Designing an antibody Fv against a Legionella phage envelope protein

The target is a phage envelope protein from Legionella, possibly a single domain of it: MKPSTEAIAFIKQSLDGCFNNTIIFPEHVKKLAEMGVIRYEVDLKANHIDYYFNDKTTHREEIALTQTAVNNNFDKESVQKTISAIQQQMIDYPTFLERIVAAGTQKYVVDIIAQQVIYQGMEEQLIEDFPKTEQKQSIPCE

The starting Fv, numbered sequentially along each chain: VH: QVQLQESGAEVMKPGASVKISCKATGYTLNLNHMEWMKQRPGGGLEYIGEIYGRSGKAYYNEKFKGKATFTADTSSNTAYMQLSSLTSEDSAVYYCARKYYRDYYWGQGTTLTVSS VL: DIELTQSPATLSVTPGDSVSLSCRASQSVGNFLHWYQQKSHEPPRLLIKYVNTLMSGIPSRFSGSGSGTDFTLSINSVETEDFGMYFCGQVVSLPKTFGGGTKLEIK

In silico complex, binder last:
């Protein structure tokens, strides 16, 4: 089974919402889960997002990201500070992406089932749980 | 295209207060975030702080707590900074600035002169 | 607060010369270091973000390097339009802070 045209349209709309700051992370994840997405992977080197559905189909969206040079050293502290900044609404999603790339993130995985986000550098990673219920209502996309 | 338009130059007496505005135009989205900077004559830039427009949540550099107060009016897409108890040390050019998508936008600057 | 120290304070050059401007942080800022250009009677503009990423429309004669505490802005073959003030700024921690600036002027 392949993703429906309706699911793809929702993905594009929800992603646009993240980039223009009109949708928040819990709402983005909720829409994706309603369309059957169980995880998505944001590849910051290849500049695309892969969406994985519960029926084992996949969909890819290309993203326009800055040409920030890849940092081969994964700076966990800088990634954590960036996560805190977006959760406190001090930065938007495009800035969040730029900063985690500058801190050495090559890919991050949003696991909707496990409710965690995995930030992956070249040889290291950082695992963060989804924001707590109180924080979910106001946090921009991650 | 985003543009940030600040209010005009001000000449003030010591002890007064002034309110500088920064209006965002060129897009339909509400004001989400605005940064404020100070630049002294012949000197460098100082970060005053920032406000997230929808929530009104603000961060103030300790140097400017009690001096600067940020507000935002999302219906007019305008951010404000009030400077209180003015002294000659407050004479400077004040900028609003924000990052929007991949670009960083600055207002044209507001020159404040506080007579000695 | 993280202090940024720029050197030299003034750099006098002839068009066609190549130059390097220095920025040193009082503690590590990782790669969260930006460079700004400010011409007379204009607001600053972001020139290079995250050490070495040129903003759209910035000529390739500009480049940045460094990490942690030591950063360099390089201009290969300075042109007359490049004269002005250059600031570094860090965005790793609040408050954001800026260097004192380097004035690039014609010799």
């Amino acid at each position: 089974m392949k993703p429906s045209t309706e699911a793809i349209a929702f993905i594009k709309q929800s992603l646009d919402g993240c980039f223009n700051n009109t949708i928040i992370f819990p709402e983005h994840v909720k829409k994706l889960a309603e369309m059957g997405v169980i995880r998505y992977e944001v590849d910051l080197k290849a500049n695309h997002i892969d969406y994985y559905f519960n029926d084992k189909t996949t969909h890819r969206e290309e993203i326009a990201l800055t040409q920030t040079a890849v940092n081969n050293n994964f700076d966990k502290e800088s990634v954590q500070k960036t996560i805190s900044a977006i959760q406190q609404q001090m930065i938007d999603y495009p800035t969040f992406l730029e900063r985690i790339v500058a801190a050495g993130t090559q890919k991050y995985v949003v696991d909707i089932i496990a409710q965690q986000v995995i930030y992956q550098g070249m040889e290291e990673q950082l695992i963060e749980d989804f924001p707590k219920t109180e924080q979910k209502q106001s946090i921009p996309c991650e | 295209q985003v543009q940030l338009q600040e209010s005009g130059a001000e000449v003030m007496k010591p002890g007064a207060s002034v309110k500088i505005s920064c209006k965002a135009t060129g897009y339909t989205l509400n004001l989400n975030h605005m940064e404020w900077m100070k630049q002294r004559p012949g000197g460098g830039l100082e970060y005053i702080g920032e406000i997230y427009g929808r929530s009104g949540k603000a961060y103030y550099n300790e140097k400017f707590k009690g001096k600067a107060t940020f507000t935002a009016d999302t219906s007019s897409n305008t951010a404000y900074m009030q400077l209180s108890s003015l002294t000659s040390e407050d004479s400077a050019v004040y900028y609003c600035a924000r990052k929007y998508y991949r670009d960083y936008y600055w207002g044209q600057g507001t020159t404040l002169t506080v007579s000695s | 607060d993280i202090e940024l120290t720029q050197s030299p304070a003034t750099l006098s050059v002839t068009p066609g010369d190549s130059v390097s401007l220095s920025c040193r942080a009082s503690q590590s800022v990782g790669n969260f270091l930006h460079w700004y250009q400010q011409k007379s009677h204009e607001p600053p503009r972001l020139l290079i973000k995250y050490v070495n990423t040129l903003m759209s429309g910035i000529p390739s004669r500009f480049s940045g390097s460094g990490s942690g505490t030591d950063f360099t802005l390089s201009i290969n073959s300075v042109e007359t339009e490049d004269f002005g003030m250059y600031f570094c700024g860090q965005v790793v921690s609040l408050p954001k802070t800026f260097g004192g600036g380097t004035k690039l002027e014609i010799k």

All structures and binding effects here are computed, not measured, and may be mistaken.

Step 1. Heavy-chain Y101->L, in CDR-H3, leaves predicted binding about where it was. The tyrosine rests against target F19, whereas the leucine only grazes target F19, P94 and E98. Since that packing fades at no clear cost, the ring probably contributes little. The starting design remains the template, meaning the best design so far, on which the next substitutions are made.

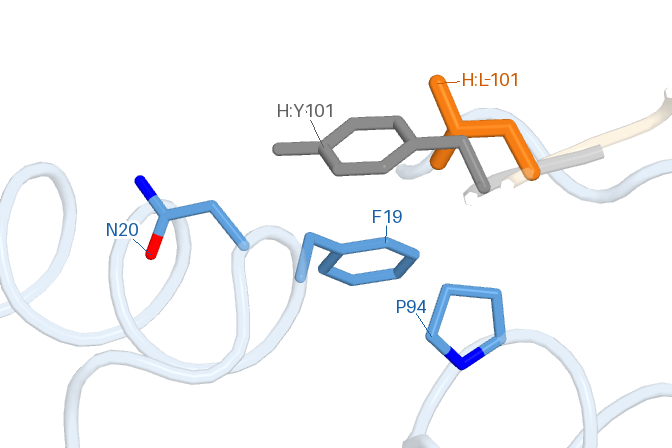
Heavy-chain Y101->L beside target F19, N20 and P94, with the old side chain gray, the new one orange and target residues blue. Only one of the repeated predictions is pictured each time, with dashes for its possible hydrogen bonds; the text goes by what most predictions agree on, which may be fewer bonds.

Step 2. If the binder is given heavy-chain R102->M with light-chain F32->W and T53->Q, it will likely bind the target far worse. In the template, heavy-chain R102 (CDR-H3) hydrogen-bonds to the backbone of target A64 and lies against A64 and T66. Light-chain F32 (CDR-L1) sits among target S78, R99, A102 and A103, while light-chain T53 (CDR-L2) only skims the target at Q67 to A69. The variant cannot be placed reliably, so its contacts are unknown. Tryptophan may be too large for the space around the phenylalanine, but any of the three could be responsible. The template is unchanged.

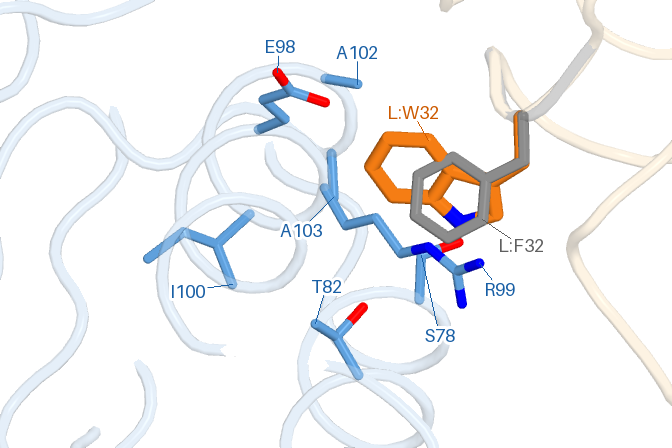
Light-chain F32->W, overlaid on the template's pose, with target S78, R99, A102 and A103.

Step 3. The predicted consequence of heavy-chain L29->F and Y101->W with light-chain T53->V is weakened binding. Heavy-chain L29 (CDR-H1) has no lasting contact with the target, heavy-chain Y101 leans on target F19, and light-chain T53 is peripheral. No dependable pose emerges, and these sparse contacts do not explain the loss. Larger rings could reshape the heavy-chain loops, but that is conjecture. None of the three is kept.

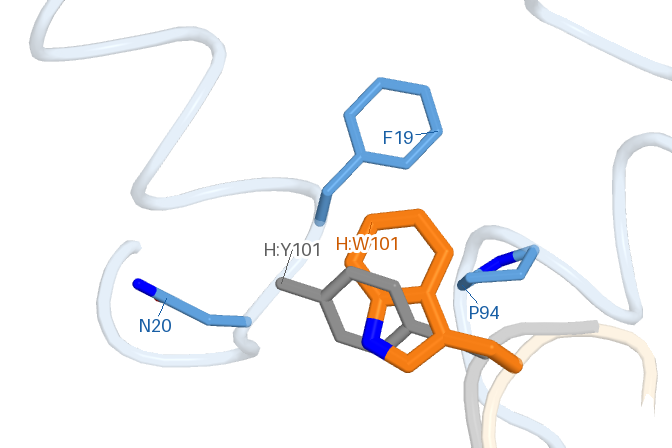
Heavy-chain Y101->W near target F19, N20 and P94.

Step 4. Modelling heavy-chain Y101->L with light-chain F32->R and K49->G suggests much poorer binding. The variant's position is uncertain, but the leucine alone was harmless in step 1, so suspicion falls on the light-chain pair. Light-chain K49, a framework residue, touches target T66 and forms a salt bridge with target E98, which glycine cannot do. Arginine at light-chain 32 would also bring a positive charge close to target R99. Either could hurt, and the template stands.

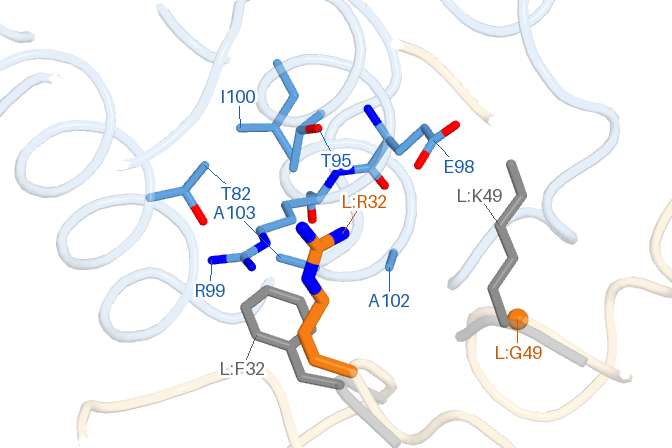
Light-chain F32->R and K49->G, overlaid on the template's pose, with target E98, R99 and A102.

Step 5. As I read the prediction, heavy-chain K57->Y with Y59->F, both in CDR-H2, is a loss for binding. In the template, heavy-chain K57 just reaches target Q88, and heavy-chain Y59 lies against target M90. Phenylalanine keeps the ring and would ordinarily suit a methionine neighbour, so the old contacts offer no clear explanation, and the new ones cannot be determined. Both substitutions are dropped.

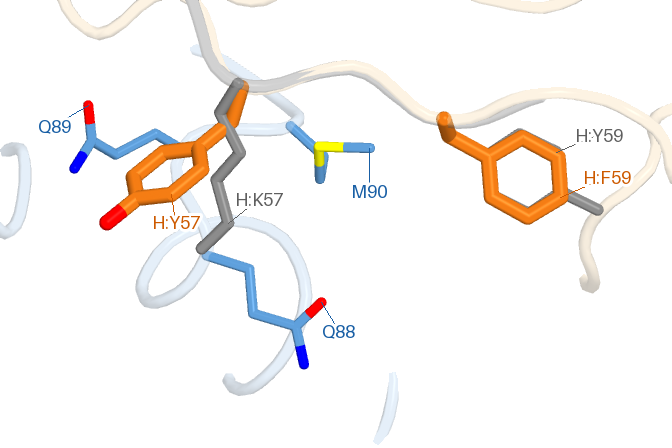
Heavy-chain K57->Y and Y59->F, overlaid on the template's pose, with target Q88, Q89 and M90.

Step 6. According to the prediction, heavy-chain R102->F with light-chain N31->Q and K49->E makes the binder worse at holding the target. No trustworthy pose is found. Phenylalanine cannot make the arginine's hydrogen bond to target A64, and glutamine lengthens a CDR-L1 side chain that hydrogen-bonds to the backbone of target A102. Glutamate at light-chain 49 would face target E98 with the same charge where there was a salt bridge. That reversal is a natural suspect, though it is not tested alone. We keep the template.

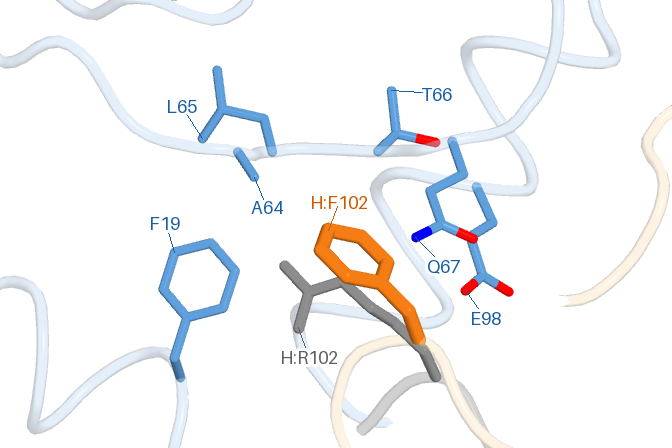
Heavy-chain R102->F near target A64, T66, Q67 and E98.

Step 7. Heavy-chain L31->N, Y52->F and R102->S together move predicted binding upward. Heavy-chain 31 (CDR-H1) goes from no stable contact to brushing target N21. Heavy-chain 52 (CDR-H2) gives up its hydrogen bond to target N21, but the ring now lies against M90 as well as Q89, a reasonable setting for a nonpolar group. Heavy-chain S102 loses the arginine's contacts with target A64 and retains T66. Evidently neither lost hydrogen bond is indispensable. A small residue may suit position 102, where methionine and phenylalanine appeared in losing variants, but the credit cannot be divided. All three substitutions enter the new template.

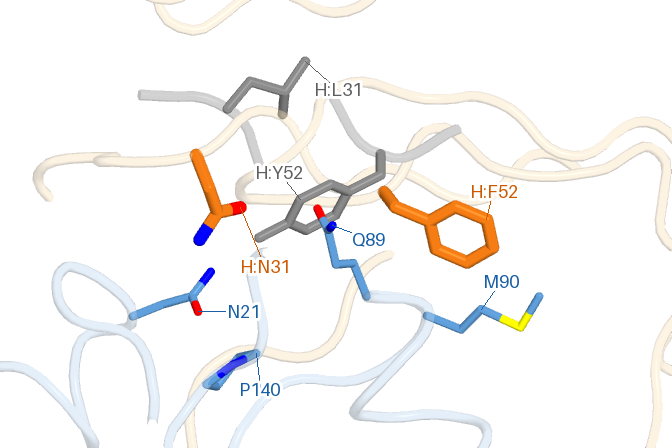
Heavy-chain Y52->F and L31->N with target N21, Q89 and M90.

Step 8. Given light-chain V91->Y, in CDR-L3, the binder will likely bind the target less well. The valine sits against the helical target residue R99 and hydrogen-bonds to it through its own backbone. The tyrosine variant has no convincing placement. As this is the only substitution, the loss belongs to it: a long aromatic side chain plausibly crowds R99 and disturbs the close approach that the hydrogen bond needs. Valine stays.

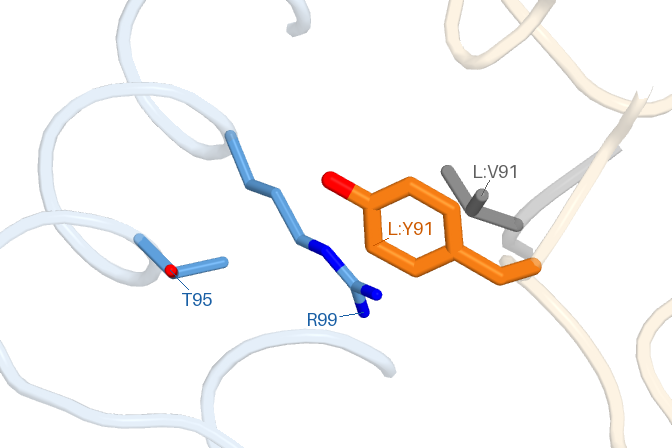
Light-chain V91->Y beside target T95 and R99.

Step 9. The expected consequence of light-chain N31->Q, Y50->W and L54->V is sharply weakened binding. Light-chain Y50 (CDR-L2) lies across target T68, E98, R99 and A102 and hydrogen-bonds to E98. Tryptophan is bulkier and lacks the hydroxyl. Light-chain N31 holds the backbone of target A102, while light-chain L54 only grazes target Q67. The variant's pose is unresolved, but the first two substitutions alter well-made contacts and are the likelier causes. The template does not change.

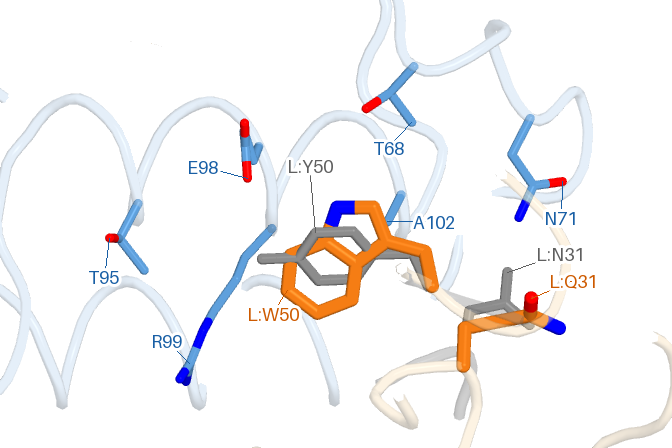
Light-chain Y50->W and N31->Q with target T68, E98, R99 and A102.

Step 10. Modelling light-chain F32->E suggests far poorer binding. One might expect glutamate to pair with target R99, but no reliable complex is predicted. The phenylalanine covers target S78, R99, A102 and A103, and the alanines offer a charged group nothing in return for the water it must shed. This single substitution suggests that the site prefers a nonpolar partner despite its arginine. It is not carried forward.

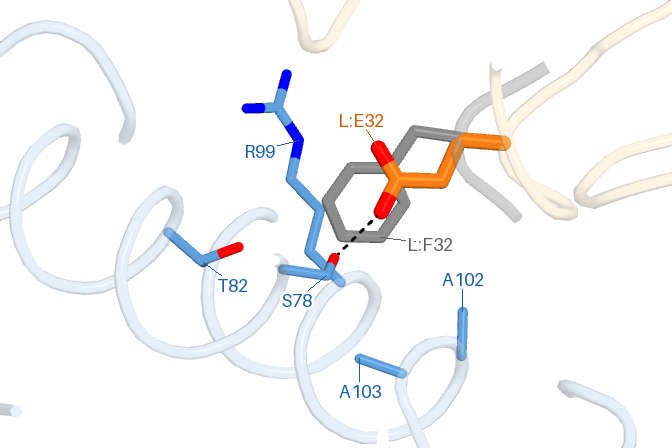
Light-chain F32->E among target S78, R99, A102 and A103.

Step 11. I read light-chain F32->P with Y50->A as a large predicted loss for binding. Both original rings press on target R99 and A102, and light-chain Y50 also hydrogen-bonds to target E98. Alanine removes most of one side chain, while proline shortens the other and constrains the CDR-L1 backbone. The variant cannot be positioned with confidence, perhaps because so little is left to cover this helix. The template stays.

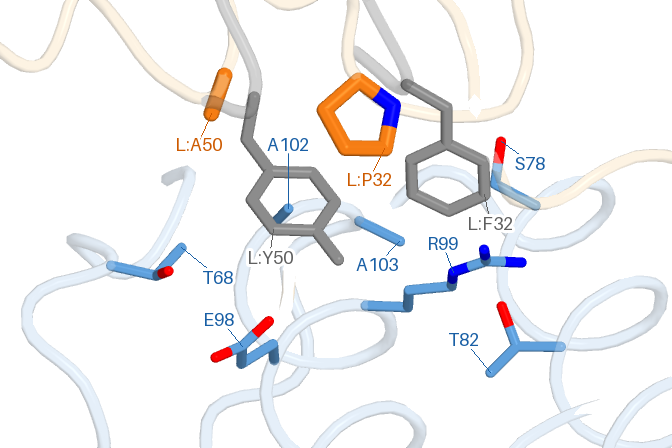
Light-chain F32->P and Y50->A, overlaid on the template's pose, with target E98, R99, A102 and A103.

Step 12. By the prediction, light-chain G30->A with F32->Y leaves the binder much worse at holding the target. Both CDR-L1 substitutions look mild, yet the pose becomes uncertain. Light-chain G30 passes lightly by target D75 and S78, and may provide clearance or a backbone shape that alanine cannot. Tyrosine adds a polar hydroxyl to the ring that sits by target A102 and A103. The two effects cannot be separated, and neither substitution is retained.

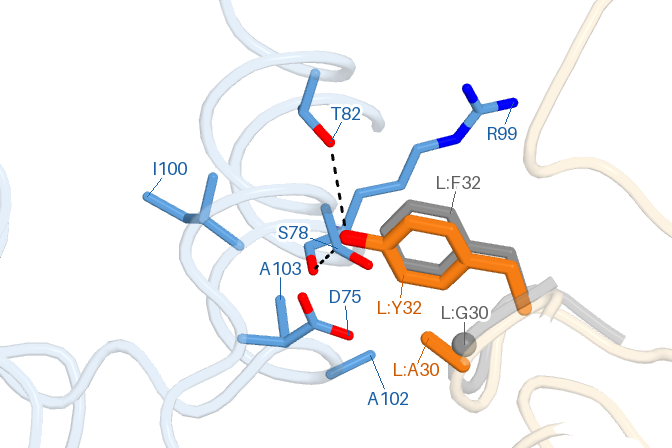
Light-chain F32->Y and G30->A with target D75, S78, R99, A102 and A103.

Step 13. Heavy-chain Y101->L with light-chain G30->I and V91->I sends predicted binding steeply downward. Heavy-chain Y101 now only brushes target E98, and leucine was tolerated there in step 1. The other substitutions add bulk, at light-chain 30 near target D75 and S78 and at light-chain 91 against target R99. With no dependable pose, crowding is only an inference, though it agrees with steps 8 and 12. The template is retained.

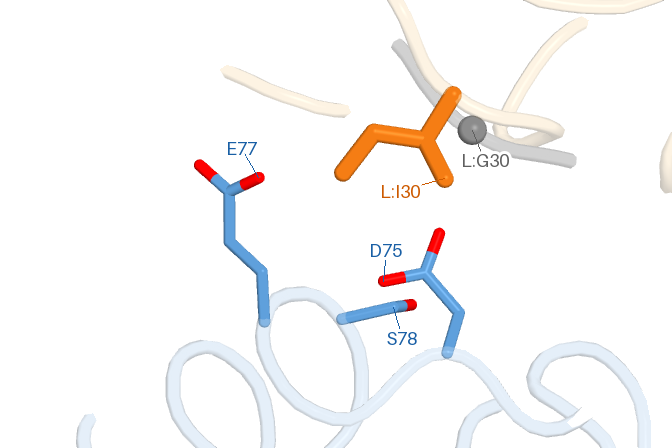
Light-chain G30->I near target D75, E77 and S78.

Step 14. If the binder is given light-chain V92->L, in CDR-L3, it will likely bind the target much better. The valine hardly reaches target K81, whereas the longer leucine settles against both S78 and K81 on a target helix. Lysine's hydrocarbon stem can be a good partner for a nonpolar side chain, so leucine probably fills an unused gap. The gain comes even though heavy-chain F52 loses its packing with target Q89, and light-chain T53 with target T68. This variant becomes the template.

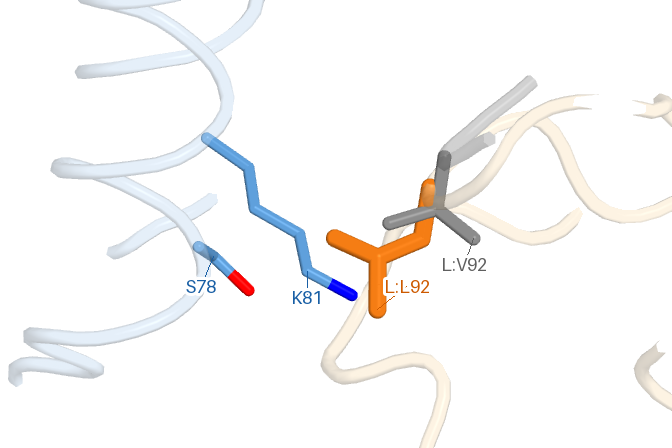
Light-chain V92->L with target S78 and K81.

Step 15. The computed consequence of heavy-chain Y100->H with light-chain F32->L is greatly strengthened binding. Heavy-chain 100 (CDR-H3) has no persistent target contact before or after. Light-chain L32 keeps the packing against target R99 but gives up S78, A102 and A103. Meanwhile, light-chain Y50 gains contact with target Q67 and a hydrogen bond to E98, and light-chain T53 hydrogen-bonds to target Q67. A smaller residue that is still nonpolar may let the light-chain loops seat better, although an indirect effect of the histidine cannot be excluded. Both substitutions are kept.

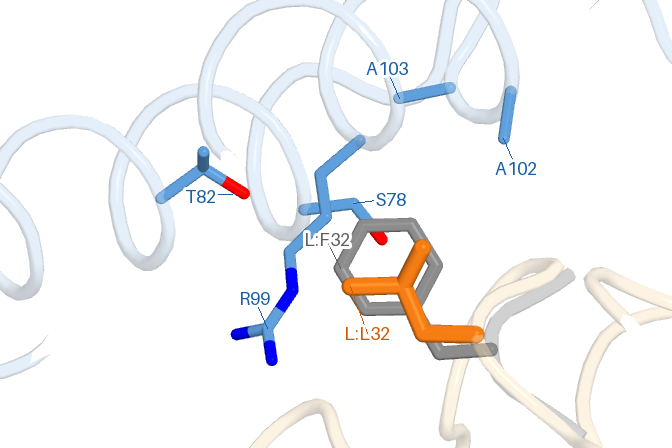
Light-chain F32->L with target S78, R99, A102 and A103.

The best design carries heavy-chain L31->N, Y52->F, Y100->H and R102->S with light-chain F32->L and V92->L. It is predicted to bind far better than the start, through a confidently modelled interface.

Its sequence is: VH: QVQLQESGAEVMKPGASVKISCKATGYTLNNNHMEWMKQRPGGGLEYIGEIFGRSGKAYYNEKFKGKATFTADTSSNTAYMQLSSLTSEDSAVYYCARKHYSDYYWGQGTTLTVSS VL: DIELTQSPATLSVTPGDSVSLSCRASQSVGNLLHWYQQKSHEPPRLLIKYVNTLMSGIPSRFSGSGSGTDFTLSINSVETEDFGMYFCGQVLSLPKTFGGGTKLEIK

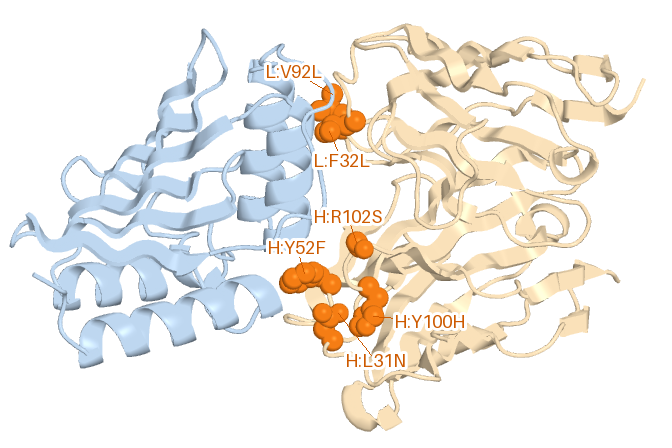
The whole final complex, with the target pale blue, the binder pale orange and the side chains that differ from the start as orange spheres.

The predictions favor a binder centred on the target's helical E98, R99 and A102. Target E98 takes salt bridges from heavy-chain K99 and light-chain K49, plus a hydrogen bond from light-chain Y50. Target R99 is covered by that tyrosine and by compact nonpolar residues, light-chain L32 and V91, while light-chain N31 holds the backbone of target A102. The best-isolated gain is leucine at light-chain 92, long enough to reach target S78 and K81.

Around this core, the favored design meets the target's loops with light-chain T53 at Q67, heavy-chain S102 at T66, heavy-chain F52 at D92, and heavy-chain Y59 and light-chain L94 at M90. Light-chain K96 still sits near the like-charged target R99, and replacing it is untested.

The predictions argue most directly against glutamate at light-chain 32 and tyrosine at light-chain 91. With less certainty, since these came in combinations, they also disfavor arginine, proline or larger rings at light-chain 32, adding a side chain at light-chain 30, and replacing light-chain N31, K49 or Y50.